The target was an FCP1 homology domain-containing protein from Burkholderiaceae. Its binding site combined a hydrophobic surface, drawn from strands and a helical segment, with loops bearing charged side chains and exposed backbone.

Target sequence: MSKRTTIFLDIDGVLHPNSVGELEYGPNGPGVVGQGVCSLQTKLAERVSGKAVDIAIHSTWIYMFDLKRLQDEYLRELSAATKIYLTNRRIESRSLRITDYMRRHRLTLADVLILDDAPKEFASAPELLSRLVVCDPARGIDDPAILRQIDEFVS

Starting design, a 91-residue minibinder: MKSLKEKEKLLDEFLFNFKDYLEFFIKNLEKKVRRFKEKVKKKIEEGGGSEEAKKEIKELLKKFLKKLFENFNKFFKYQEERFIAFMKKLK

All structures and binding effects described here came from computational prediction, not from experiment. Each trial modified the incumbent, the best design so far, and was compared with it. Substitutions always refer to the binder, whose first helix carried the positions discussed from 13 to 35, and whose second carried those from 67 to 78.

## Trial 1

With F24P, K74M and F75K, predicted affinity fell. Binder F24 had nestled among target L23, V32, T60, W61 and M64, while K74 and F75 lay against target Y25. The variant could not be placed reliably. Proline removed a broad hydrophobic ring and may also have distorted the first helix.

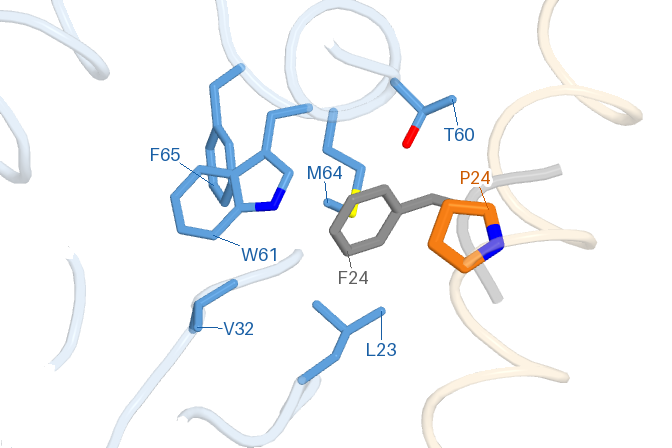
F24P beside target L23, V32, W61 and M64, with the old side chain gray, the new one orange and target residues blue. Here and below, any dashes link polar atoms that lie close in one sampled model; some don't hold up in repeat predictions, and the text doesn't count them.

## Trial 2

Predicted affinity fell with Y21F, F24H, R34Y and Y78F. Binder Y21 had rested on target M64, R34 had grazed target N18, and Y78 had covered target Y25, G29 and P30. No dependable pose emerged. Histidine, smaller and more polar than phenylalanine, may have suited the hydrophobic patch poorly.

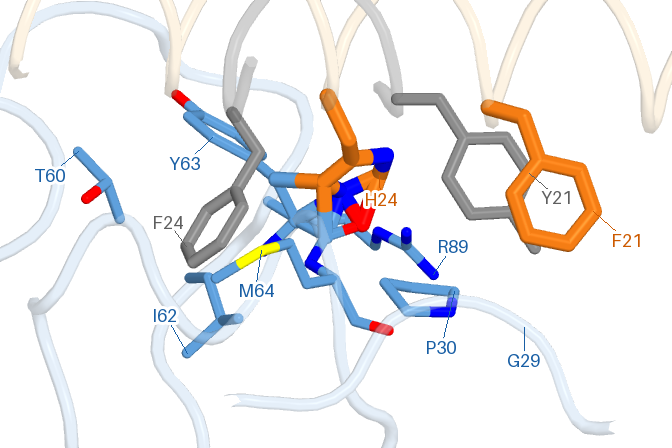
F24H and Y21F near target T60, Y63 and M64.

## Trial 3

F24Q and R35M lowered predicted affinity. Binder R35 had formed a salt bridge with target E22 and a hydrogen bond to the target's S19 backbone, neither of which methionine's side chain can make. Glutamine meanwhile made position 24 polar. Either change could explain the uncertain placement.

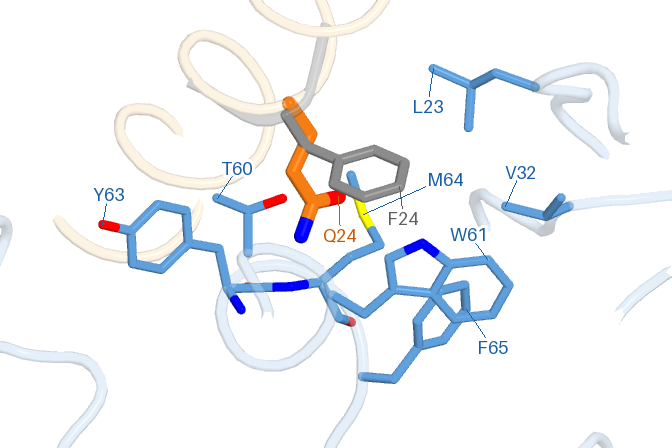
F24Q, laid onto the incumbent's pose, among target L23, W61 and M64.

## Trial 4

The combination D20E, F24G and F75N brought a fall in predicted affinity and left the binding mode unresolved. Binder D20 had paired with target R89 and R90, and glutamate preserved its charge. Removing the rings at 24 and 75 seemed the likelier cause.

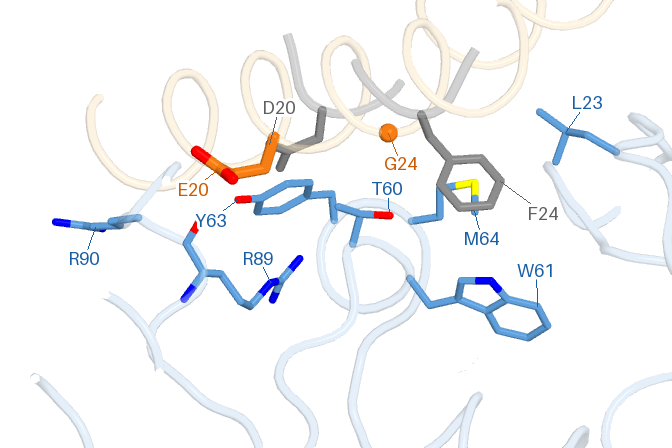
F24G and D20E with target W61, Y63, R89 and R90.

## Trial 5

After E23Q, F24K, F75Y and Y78I, predicted affinity dropped. Glutamine removed the binder's negative charge near target E92, in principle a relief, but lysine brought a charge to the hydrophobic patch. Both rings facing target Y25 changed too, and no trustworthy pose was available to separate these effects.

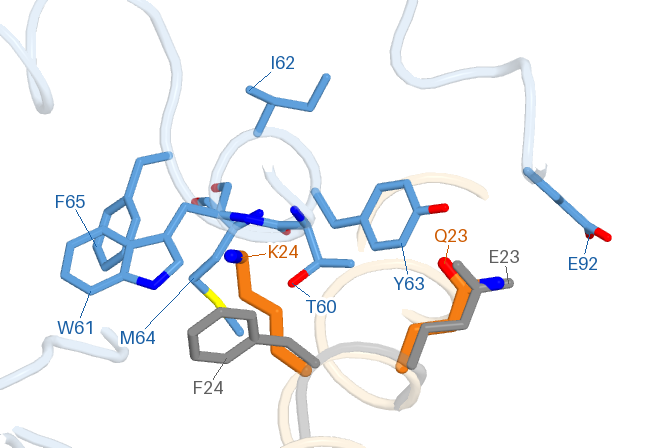
F24K and E23Q, laid onto the incumbent's pose, near target W61, Y63 and E92.

## Trial 6

E23V, F25L, R34L and Y78K reduced predicted affinity, with no convincing pose. Binder E23 had leaned on target Y63, and F25 on target L23. Both side chains shrank, while lysine replaced the ring covering target Y25, G29 and P30, so lost packing was a plausible cause.

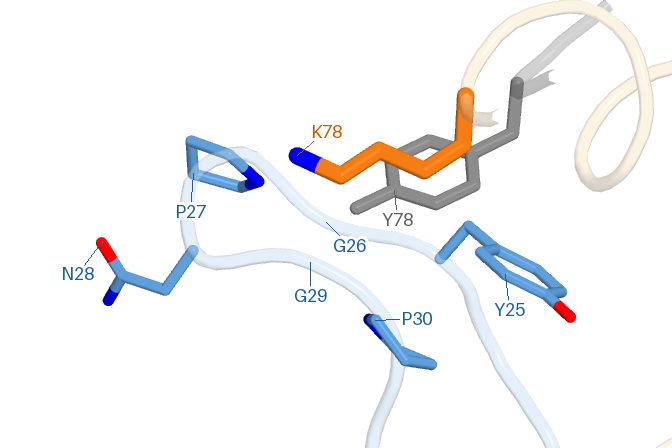
Y78K beside target Y25, G29 and P30.

## Trial 7

Predicted affinity declined with R34N and Y78L. Because binder R34 had hardly reached the target, suspicion fell on position 78, where branched leucine might not replace a flat ring against the target's glycine and proline. The new pose was too uncertain to confirm this.

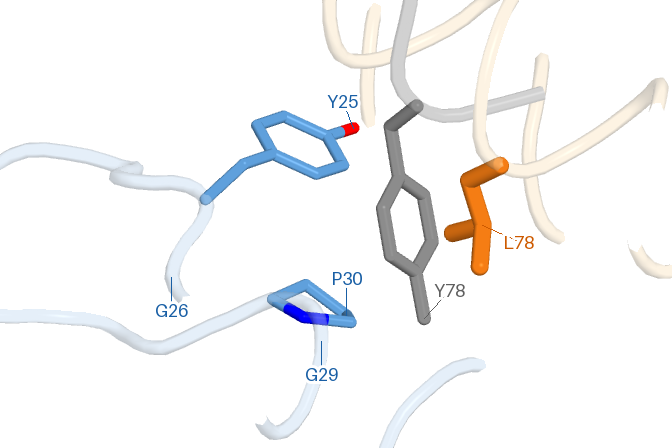
Y78L facing target Y25, G29 and P30.

## Trial 8

For K31N, K32R and Y78I, predicted affinity fell again. Binder K31 had paired with target D12 and hydrogen-bonded to the backbone of target N18 and V20. Asparagine lacked its reach and charge, whereas arginine at 32 kept a charge suited to target E22. The ring at 78 was also gone, and placement was unreliable.

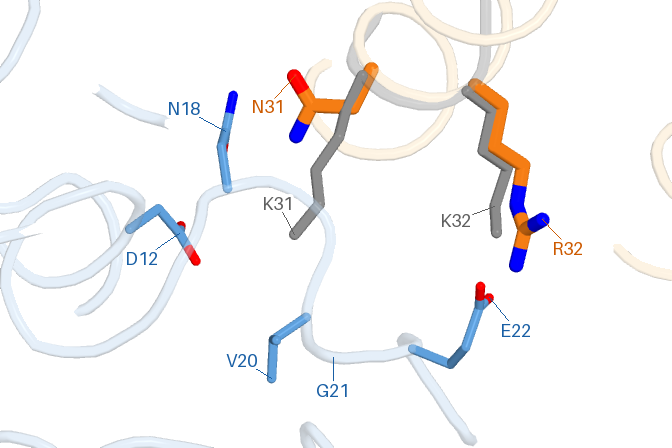
K31N and K32R, laid onto the incumbent's pose, near target D12, N18, V20 and E22.

## Trial 9

F16Q, Y21I, K31G and K74E led to lower predicted affinity and no credible pose. Glycine removed the amine that had reached target D12, and probably weakened the helix. The binder also gave up rings that had touched target R90 and M64, leaving several possible causes.

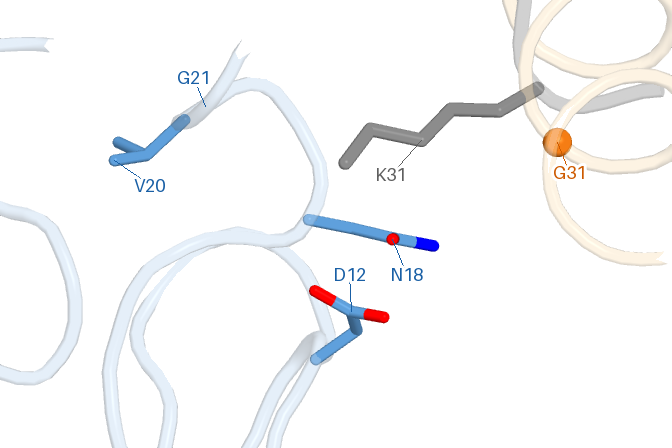
K31G opposite target D12, N18 and V20.

## Trial 10

With F16M, F24Y, R35K and Y78Q, predicted affinity decreased. Tyrosine added only a hydroxyl at 24, but burying one without a partner can be costly. Rings also disappeared at 16 and 78, and the ill-defined pose left the blame unassigned.

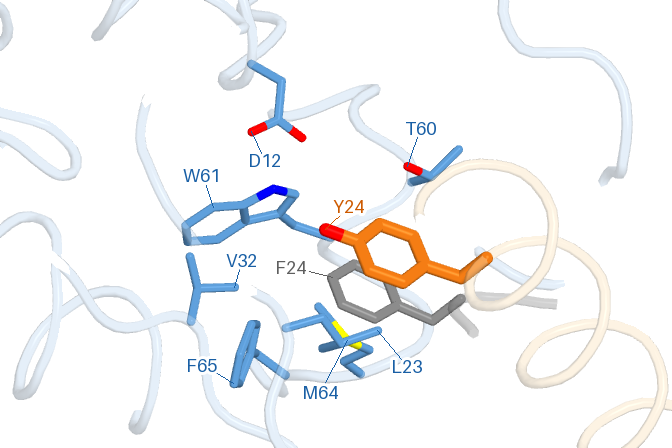
F24Y among target L23, V32, W61 and M64.

## Trial 11

With K74N and Y78F, predicted affinity rose. Binder K74 had simply rested on target Y25; asparagine also hydrogen-bonded to that residue's backbone and touched target G26. F78 kept the old contacts with target Y25, G29 and P30, suggesting that the hydroxyl was dispensable. Elsewhere, binder F24 lost touch with target V32 and W61. Both substitutions were carried forward, though neither had been tested alone.

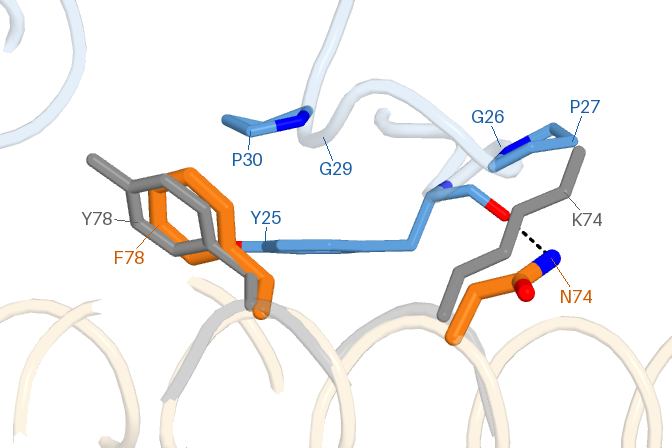
Y78F and K74N near target Y25, G26 and P30, with the old binder laid onto the new pose.

## Trial 12

Y21H and K31L lowered predicted affinity. Histidine stayed on target M64 and traded a hydrogen bond to the target's Y63 backbone for one to target Y25. Leucine only brushed target G21, forfeiting lysine's hydrogen bonds to the backbone of target N18 and G21, probably the costlier change.

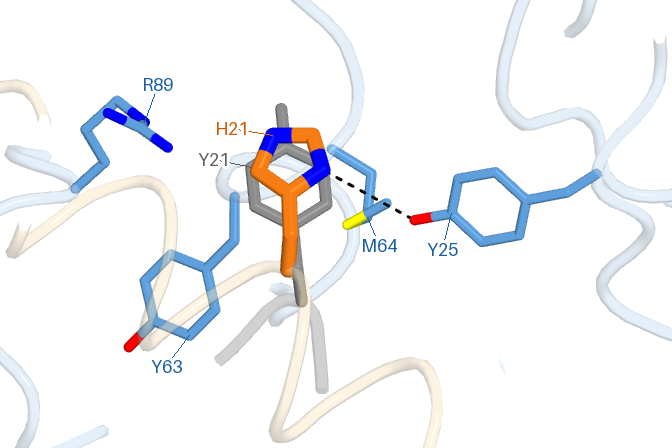
Y21H near target Y25, Y63 and M64.

## Trial 13

Predicted affinity fell sharply with F24I, K31Y and N71K, and the pose became unreliable. The variant lost the ring against target L23 and M64, the amine at 31, and the asparagine that had hydrogen-bonded to target E24 and the Y25 backbone. Disturbing these separate anchors together may explain the size of the fall.

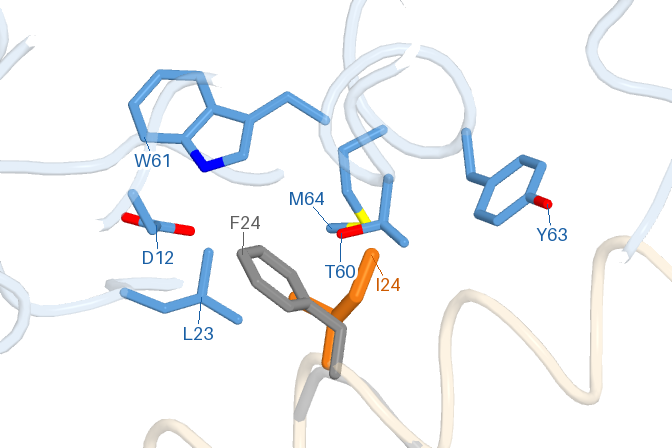
F24I, laid onto the incumbent's pose, near target L23, W61 and M64.

## Trial 14

N28Y and K67H left predicted affinity essentially unchanged. Binder N28 had packed against target L23 and bonded to its backbone. Tyrosine reached further, hydrogen-bonding to target D12 and W61, but histidine lost the salt bridge from binder K67 to target E24. Gains and losses may have cancelled, and the incumbent stayed.

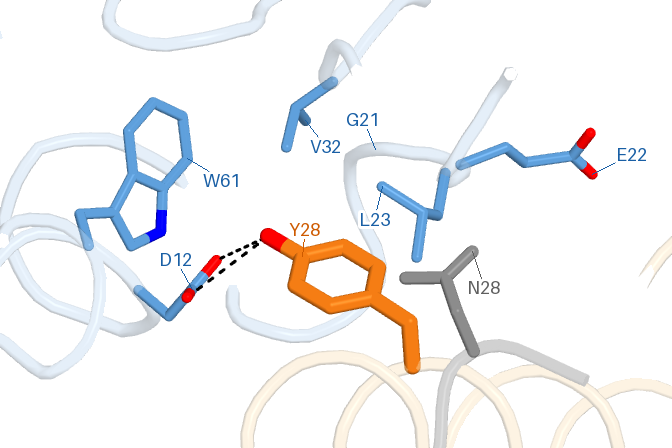
N28Y among target D12, L23, V32 and W61.

## Trial 15

Y21H, K27E, N28R and N73E raised predicted affinity greatly. Binder R28 still lay against target L23, but now formed a salt bridge with target D12 and a hydrogen bond to the target's G21 backbone. Arginine's long stem and charged tip suited this mixed surface. E27 hydrogen-bonded to target T60, where lysine had made no lasting contact. H21 remained on target M64, and E73 made no steady contact. Positions 27 and 28 probably drove the gain, but all four substitutions advanced together.

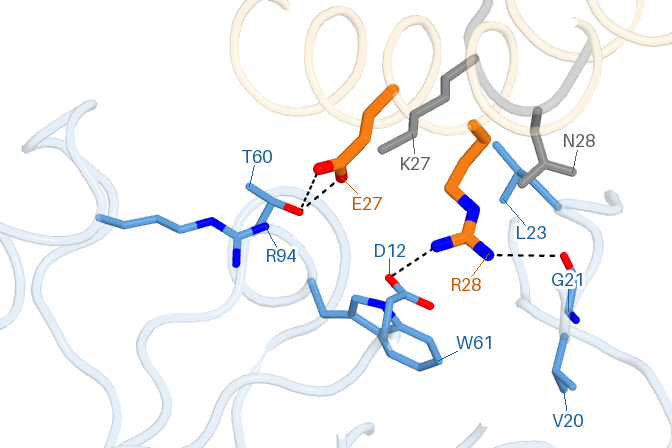
N28R and K27E near target D12, G21, L23 and T60.

## Trial 16

A rise in predicted affinity followed F16L, D20L and R35K, and all were kept. Binder L16 still touched target R90, and K35 preserved arginine's links to target S19 and E22. L20 exchanged a salt bridge with target R89 for packing against it, while staying on target Y63. Arginine's stem can support hydrophobic contact, though these changes did not clearly explain the gain.

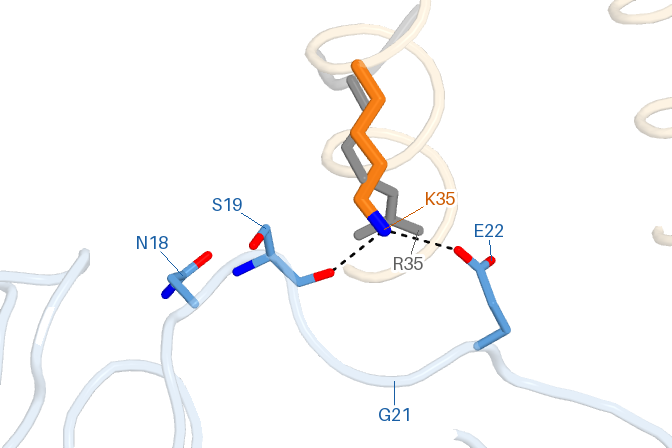
R35K beside target S19 and E22.

## Trial 17

L16F, L20G and K31L produced a fall in predicted affinity. Binder F16 touched target R89 as well as R90, but G20 scarcely reached target Y63. L31 merely lay against target N18, losing lysine's hydrogen bonds to it and its contact with target D12. The losses at 20 and 31 presumably outweighed any benefit from the ring.

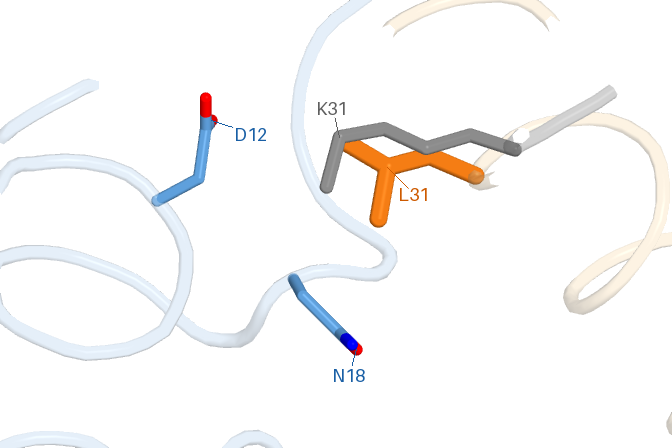
K31L near target D12 and N18.

## The final design

The best design came from trial 16, with predicted affinity far above the start and a confidently modelled interface.

Final sequence: MKSLKEKEKLLDEFLLNFKLHLEFFIERLEKKVRKFKEKVKKKIEEGGGSEEAKKEIKELLKKFLKKLFENFENFFKFQEERFIAFMKKLK

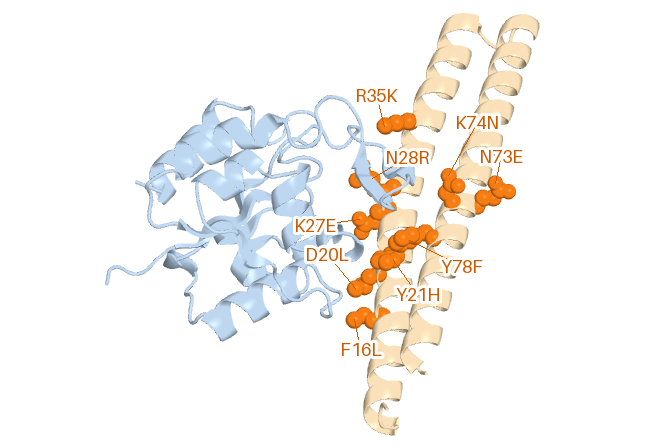
The final complex, with the target pale blue, the binder pale orange and side chains that differ from the start as orange spheres.

The predictions favored a hydrophobic center with polar contacts around it, although every trial combined substitutions, so single-position preferences remained inferences. Binder F24 supplied that center, against target L23, V32, T60, W61, M64 and F65. Binder F75 and F78 offered rings to target Y25, with F78 also covering target G29 and P30 and N74 providing a small polar neighbor.

Long, positive side chains suited the acidic edge: binder R28 and K31 near target D12 and the adjacent loop backbone, and K32 and K35 at target E22. Binder E27 provided a hydrogen bond acceptor for target T60, while leucines at 16 and 20 packed against target R90, R89 and Y63.

The changes to avoid were replacing F24, removing the ring at 78 and giving up lysine at 31. Every variant containing one of them had lower predicted affinity than its incumbent.